# Shaping a nanobody against a MaoC family dehydratase

The target was a MaoC family dehydratase from an unclassified Novosphingobium.

Target sequence: MSSAIEDFIRANEGQSQLSDWMLVDQDLIDRFADTTRDWMFMHVDAEKAAETEFGGTIAHGFLLLSLFAPLRGEIERPRVPGLRTGLNYGLDRVRFVSPVRSGSRIRARFTISELSLEAPDKLREVMDVTLEVEGSERPAVVARWLTMYLL

Starting nanobody, numbered sequentially along the chain: EVQLVESGGGLVRAGGSLRLSCAASLRSPTSRIHSSGWFRQDPGKEREFVAAIRWRGGITSYPDSVKGRFTISKDNARNAVYLQMNNLKPEDTAVYYCAVNLVIQLDERRFRYWGQGTQVTVSS

The predicted pose of the binder on its target:
Amino acid sequence: MSSAIEDFIRANEGQSQLSDWMLVDQDLIDRFADTTRDWMFMHVDAEKAAETEFGGTIAHGFLLLSLFAPLRGEIERPRVPGLRTGLNYGLDRVRFVSPVRSGSRIRARFTISELSLEAPDKLREVMDVTLEVEGSERPAVVARWLTMYLL
Amino acid sequence: EVQLVESGGGLVRAGGSLRLSCAASLRSPTSRIHSSGWFRQDPGKEREFVAAIRWRGGITSYPDSVKGRFTISKDNARNAVYLQMNNLKPEDTAVYYCAVNLVIQLDERRFRYWGQGTQVTVSS
Repeated sequence: MSSAIEDFIRANEGQSQLSDWMLVDQDLIDRFADTTRDWMFMHVDAEKAAETEFGGTIAHGFLLLSLFAPLRGEIERPRVPGLRTGLNYGLDRVRFVSPVRSGSRIRARFTISELSLEAPDKLREVMDVTLEVEGSERPAVVARWLTMYLL
Repeated sequence: EVQLVESGGGLVRAGGSLRLSCAASLRSPTSRIHSSGWFRQDPGKEREFVAAIRWRGGITSYPDSVKGRFTISKDNARNAVYLQMNNLKPEDTAVYYCAVNLVIQLDERRFRYWGQGTQVTVSS
């Protein structure tokens, strides 16, 4: 078991994957606003948002962060040997770098920056995540995302 | 950004089979289909979800009304989507529409691009 995990670490640490594009439309933003009760006008009021420097409504920063999970589901990931379950283990750093206009396409670049056994039955993964915006040189979000794989 | 043309509809007896095809013409050579679906509609009723497929991984979804009888599939090289309909029943009579998305859409039953439809009639 340890040699299979060691082989997995050797093969995958440092690897990057890029998701397909995802549409961030107003319906998605409105649903997030309703769920979280964050109805600030810049997210949900097209007329007032059009008068801002953004020129229209923008996605919540926390919505963009929450989308890491479905975007990760859109990449081909190697199977962890002996995996029982994976747990969201938090984030070491998150920066909301630039806004995302309603109607924009985003994608995530995932880089496995660290893989290490913290215990015989626990594999820690650190993933550097960059959320890219179509047509923009600046990312929307940069983060370090931690997953604990229970073996 | 994409044009969809359905074919393969027609008249069939109950218990029979039909295969619907949907050819997608993408305006940009760098565009790709992310997901596809089939919907149907009787006159005077709302459009009903029939099948969906996510092209990466081939993951499919069906409502109970057609599960086990209908199969959605795709052909990456041809940019085509198919619906194999077996054991057809009179209640399957409807206009069938092909739909696609060119980007990830979290609501798997929401589609941006639609065909014009093909009639399927199942006689008893």

Every structure and outcome here came from computed predictions, and no affinity was measured.

## The hydrophobic stretch of CDR3

Let's begin with Leu106→Phe, in the binder's CDR3 loop. The leucine rested against the target's Met22, Leu28 and Pro70. This edit was predicted to destabilize the complex, so the starting design remained the current lead. The variant could not be placed reliably on the target, which left no new contacts to inspect. One plausible reading is that a broad, rigid ring fitted this hydrophobic patch less well than an aliphatic chain.

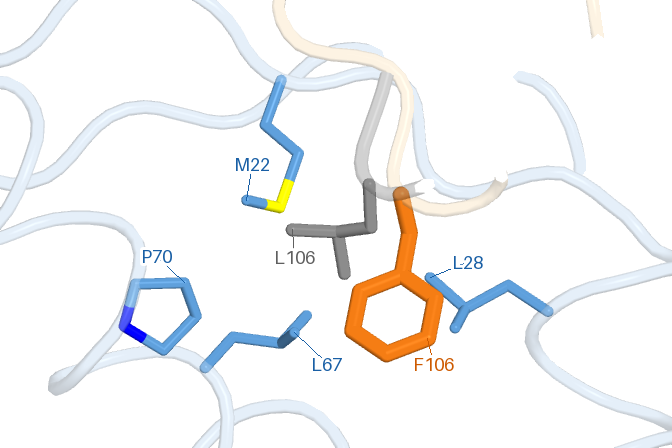
Leu106→Phe beside target Met22, Leu28, Leu67 and Pro70, with the old side chain gray, the new one orange and the target's residues blue. Throughout, dashed lines are the polar contacts of just the one model drawn; the text follows the consensus of the predictions, so the two can differ.

Next came Val103→Ser/Ile104→Ala. The valine touched the target's Trp21, Leu23 and Arg105. The isoleucine lay against target Asp20, Trp21, Met22 and Glu74, while its backbone hydrogen-bonded to the backbones of Trp21 and Leu23. Together, the edits were predicted to be very harmful, and no dependable pose emerged. Smaller side chains probably removed the hydrophobic cover around that backbone pairing, though we cannot divide the blame between them.

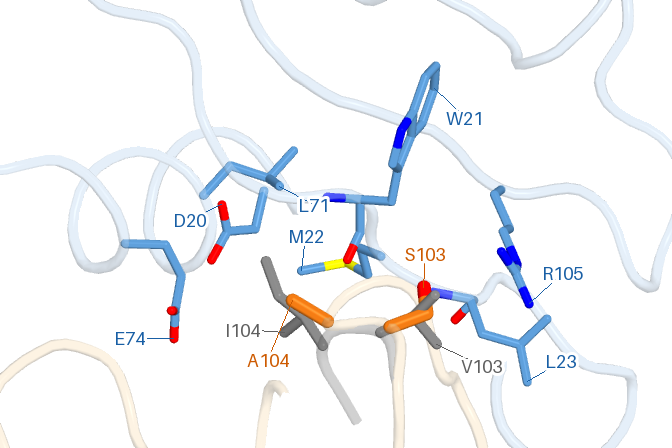
Val103→Ser/Ile104→Ala laid onto the earlier design's pose, near target Asp20, Trp21, Met22, Leu23, Glu74 and Arg105.

## CDR2 and the target's Glu74

Over in CDR2, the edit was Arg56→Lys. The arginine formed a salt bridge with the target's Asp20, and it both touched target Glu74 and hydrogen-bonded to its backbone. Lysine was predicted to stabilize the complex, and this variant became the current lead.

The new side chain kept the Glu74 interactions, gave up the salt bridge and picked up contact with target Ile75. Perhaps its slimmer tip sat more comfortably where the target's helix gave way to a loop. Notice that losing a salt bridge did not prevent a predicted gain.

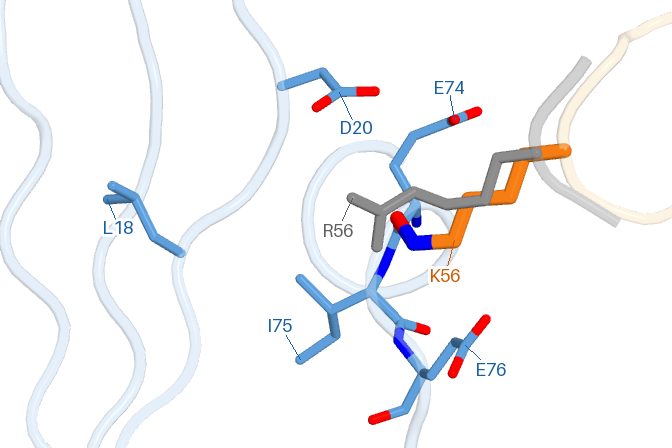
Arg56→Lys with target Leu18, Asp20, Glu74, Ile75 and Glu76.

## CDR3 around the target's Met22

With Lys56 carried forward, the following variant introduced Leu106→Gly. In the current lead, that leucine contacted the target's Met22 and Leu28. The prediction was a large destabilization, with no trustworthy placement of the binder. Glycine has no side chain to bury and lets a backbone move more freely, so it may have both vacated the patch and loosened the loop.

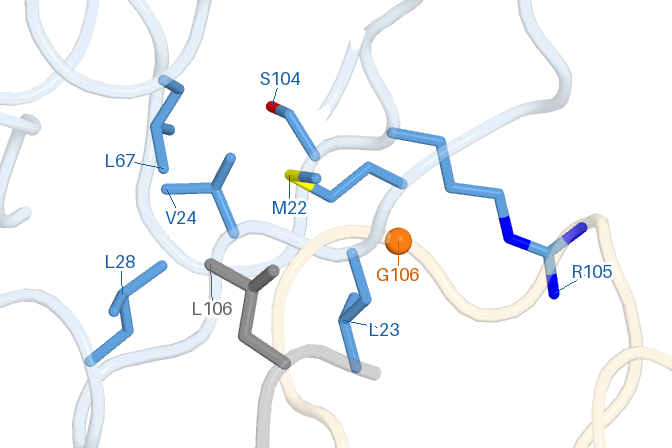
Leu106→Gly laid onto the earlier design's pose, with target residues including Met22, Leu28 and Leu67.

Now consider Ile104→Leu, an exchange of isomers. The isoleucine still sat among the target's Asp20, Trp21, Met22 and Glu74, pairing its backbone with Trp21 and Leu23. The swap was predicted to be harmful and was dropped. Leucine preserved the backbone hydrogen bonds and the contacts with Met22 and Glu74, but no longer packed against Asp20 or Trp21. Shape seemed to matter here: isoleucine branches right beside the backbone, which may have put its bulk where this surface could use it.

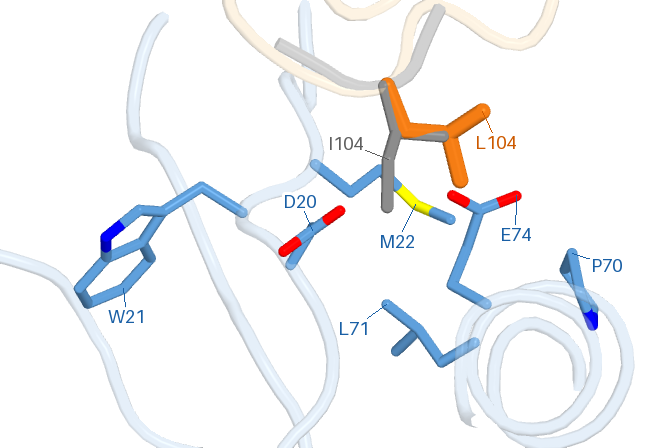
Ile104→Leu among target Asp20, Trp21, Met22, Pro70, Leu71 and Glu74.

## CDR3 from the target's strand to its acidic edge

Further along the loop came Arg110→His, replacing an arginine that leaned on the target's Asp27. This was predicted to destabilize the complex severely, and the binder's position became uncertain. Histidine is shorter and mostly uncharged at neutral pH, so it was probably a poor partner for the acidic edge formed by target Asp25 and Asp27.

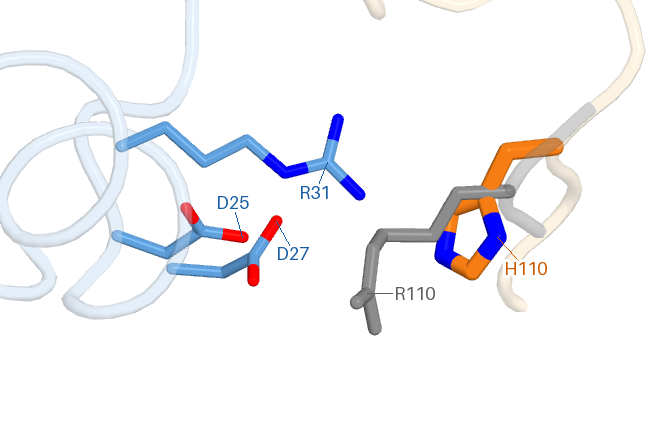
Arg110→His near target Asp25, Asp27 and Arg31.

What about Arg110→Tyr, starting from the same contact with target Asp27? It too was predicted to be harmful, though less so than histidine, and the current lead stood. Tyrosine touched the target's Leu23 and hydrogen-bonded to its Asp25, and the whole binder shifted.

In that pose, binder Lys56 reached target Glu76 and binder Val103 reached target Met22. However, binder Ile104 lost its packing against target Trp21 and its backbone bond to Leu23, binder Leu106 left target Met22, and binder Glu1 approached the like-charged target Glu134. The new contacts apparently did not repay the lost positive charge and the disturbed core.

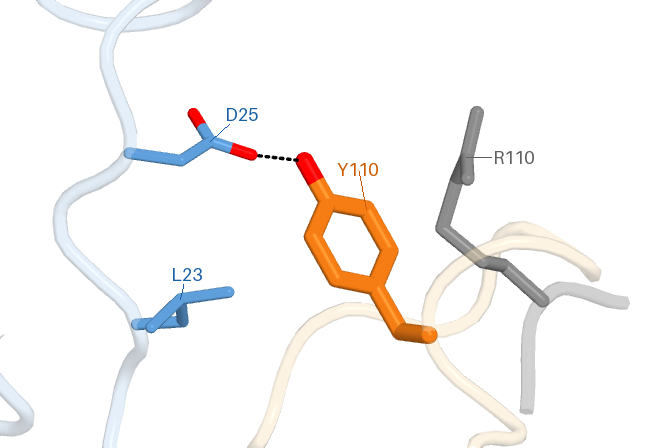
Arg110→Tyr with target Leu23 and Asp25, the old binder laid onto the new pose.

Another variant combined Ile104→Ser/Leu106→Gly. The isoleucine had covered the target's Asp20, Trp21, Met22 and Glu74 alongside its backbone pairing, and the leucine had covered Met22 and Leu28. The pair was predicted to do great harm, and it yielded no reliable structure of the complex. Lost hydrophobic packing was the likely cause, but since the glycine edit had been very harmful alone, we learned little about serine itself.

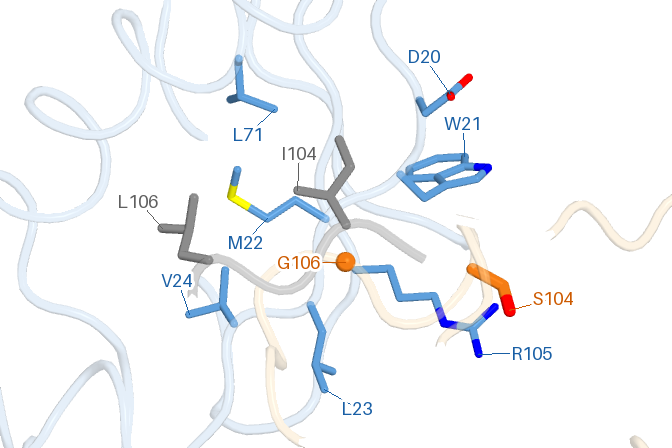
Ile104→Ser/Leu106→Gly laid onto the earlier design's pose, with target residues including Asp20, Trp21, Met22 and Leu23.

Arg54→His/Arg110→Met involved both CDR2 and CDR3. Binder Arg54 made a salt bridge with target Glu74, while binder Arg110 lay against target Asp27. Strong destabilization was predicted, again without a pose worth interpreting. Each edit took a positive charge away from an acidic neighbor, which offers a reasonable explanation, although the cost of changing Arg54 alone remained unknown.

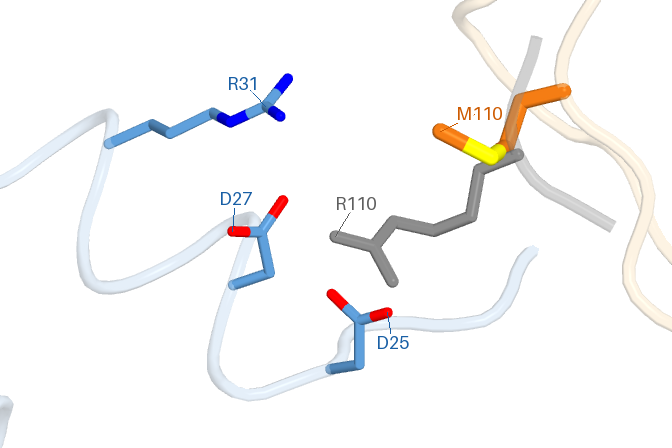
The Arg110→Met edit with target Asp25, Asp27 and Arg31.

Then came Leu106→Met, at the leucine that touched the target's Met22 and Leu28. Methionine was predicted to be helpful, and it joined Lys56 in the current lead. It retained those contacts and also reached target Leu67 and Pro70. Compare the residues we have seen here: glycine offered nothing to pack, phenylalanine offered rigid bulk, and leucine was branched and shorter than methionine. A long, flexible hydrophobic chain seemed best able to settle between the target's strand and helices.

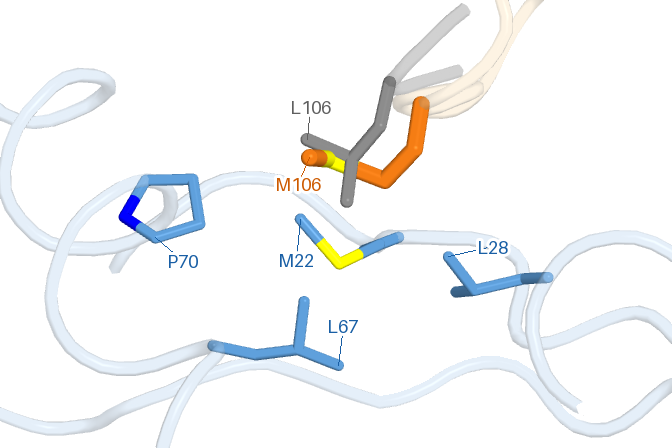
Leu106→Met with target Met22, Leu28, Leu67 and Pro70.

On that background, the next edit was Arg110→Lys. By now the arginine formed a salt bridge with the target's Asp25 as well as touching its Asp27. The edit was predicted to stabilize the complex, so Lys110 entered the current lead. Lysine held on to the Asp25 bridge but no longer packed against Asp27, so the contacts alone did not explain the gain. Still, set beside histidine and tyrosine, it suggested that this position favored a positive charge on a flexible chain.

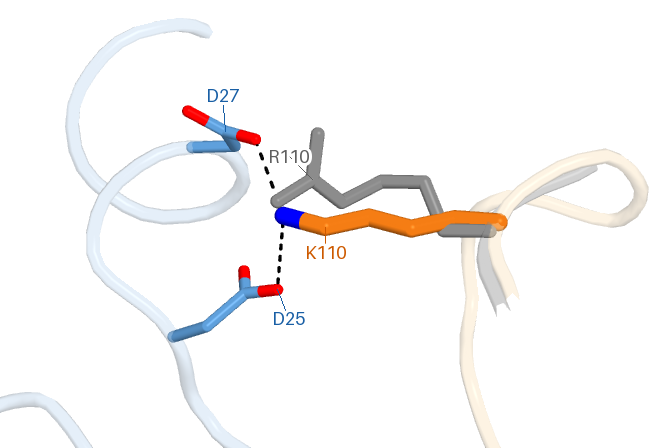
Arg110→Lys beside target Asp25 and Asp27.

## The middle of CDR3 and its base

We turn to Asp107→Pro. The binder's aspartate formed a salt bridge with the target's Arg31. Proline was predicted to be highly harmful and was not kept. It still touched Arg31, but without the charge pairing. Be careful about blaming the salt bridge alone: proline also restricts the backbone and removes an amide hydrogen, and it may have strained the loop right beside binder Met106.

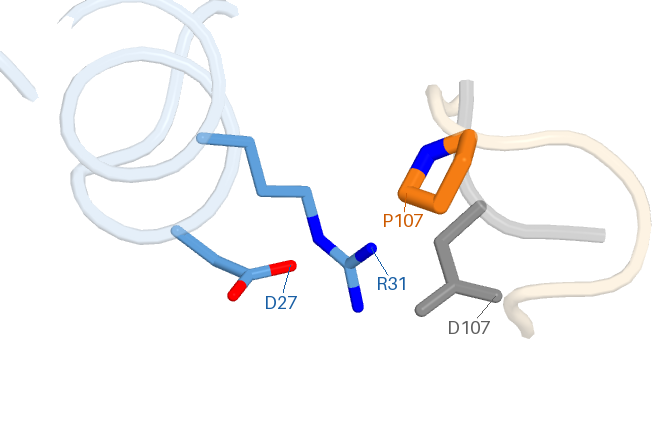
Asp107→Pro with target Asp27 and Arg31.

Val103→Ser/Ile104→Ala then reappeared, this time alongside Lys56, Met106 and Lys110. Here the valine touched the target's Trp21 and Arg105, and the isoleucine had the same packing and backbone bonds as at the start. Once more, the pair was predicted to destabilize the complex greatly, leaving the binding mode unresolved. The gains elsewhere had apparently not made this hydrophobic segment dispensable.

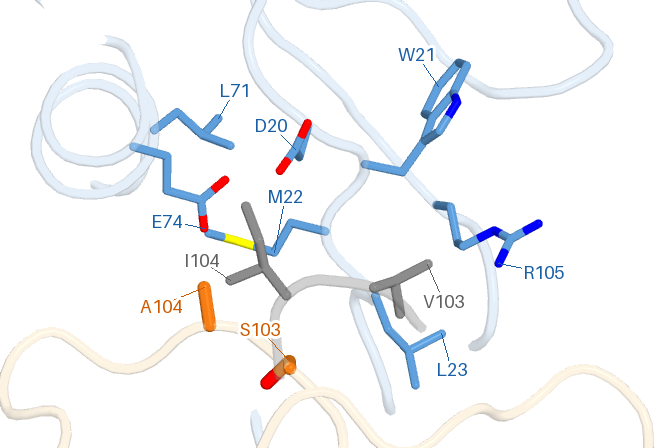
Val103→Ser/Ile104→Ala with target Asp20, Trp21, Met22, Leu23, Leu71, Glu74 and Arg105.

Now take Asp107→Ile/Arg112→Ser. The aspartate was still paired with the target's Arg31, whereas binder Arg112 had no consistent contact with the target. This combination was predicted to be helpful, and both edits passed into the current lead.

Isoleucine spread across the target's Asp27, Leu28 and Arg31, while serine only grazed its Leu23. Elsewhere, binder Glu1 regained a salt bridge with target Arg105 and binder Val103 regained contact with target Leu23, although binder Gln105 lost a hydrogen bond to target Asp25. Packing along the helix, whose charged side chains also have nonpolar stems, may have replaced the aspartate's salt bridge. Neither edit was tested alone, however, so the credit belonged to the pair.

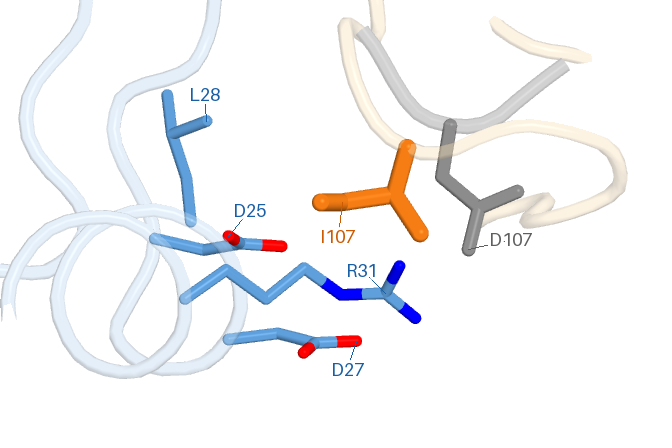
The Asp107→Ile edit with target Asp25, Asp27, Leu28 and Arg31.

At the base of CDR3, Tyr113→Leu replaced a tyrosine that only brushed the target's Arg105. The edit was predicted to be very harmful, and the current lead was retained. No convincing pose was found, and such a faint contact could hardly explain so large an effect. The aromatic ring may have supported the nanobody's own loop, holding CDR3 in a shape that suited the target.

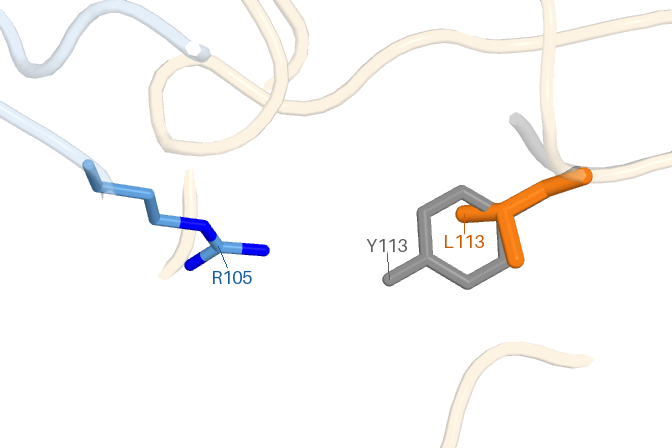
Tyr113→Leu laid onto the earlier design's pose, beside target Arg105.

## The interface as a whole

The best design overall carried Arg56→Lys/Leu106→Met/Asp107→Ile/Arg110→Lys/Arg112→Ser. Together, these edits were predicted to stabilize the complex greatly relative to the start, and the interface was modelled with confidence.

Final sequence: EVQLVESGGGLVRAGGSLRLSCAASLRSPTSRIHSSGWFRQDPGKEREFVAAIRWKGGITSYPDSVKGRFTISKDNARNAVYLQMNNLKPEDTAVYYCAVNLVIQMIERKFSYWGQGTQVTVSS

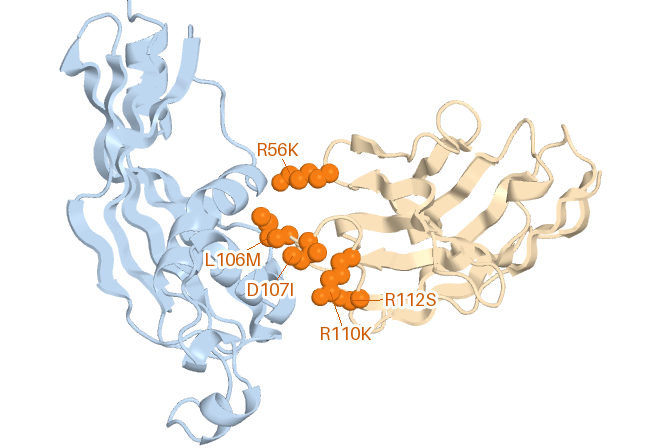
The whole final complex, with the target pale blue, the binder pale orange and the side chains that differ from the start as orange spheres.

So what did this target want from a binder? The predictions favored a hydrophobic CDR3 core, with Val103 against the target's Trp21, Leu23 and Arg105, and Ile104 pairing its backbone with target Trp21 and Leu23. At binder position 106 they favored flexible methionine, reaching target Met22, Leu28, Leu67 and Pro70. Isoleucine at 107 suited the neighboring helix, at least in the company of Ser112.

Around that core, the favored design offered complementary polar groups. Binder Lys110 bridged to target Asp25 and Asp27, binder His34, Arg54 and Lys56 converged on target Glu74, and binder Glu1 paired with target Arg105. His34 and Glu1 were never varied, so their importance went untested.

As for what to avoid in the binder, the predictions argued against shrinking positions 103 and 104 together, and against even leucine at 104. They also disfavored glycine or phenylalanine at 106, proline at 107 and giving up the positive charge at 110. And they favored keeping Tyr113, however little of the target it touched.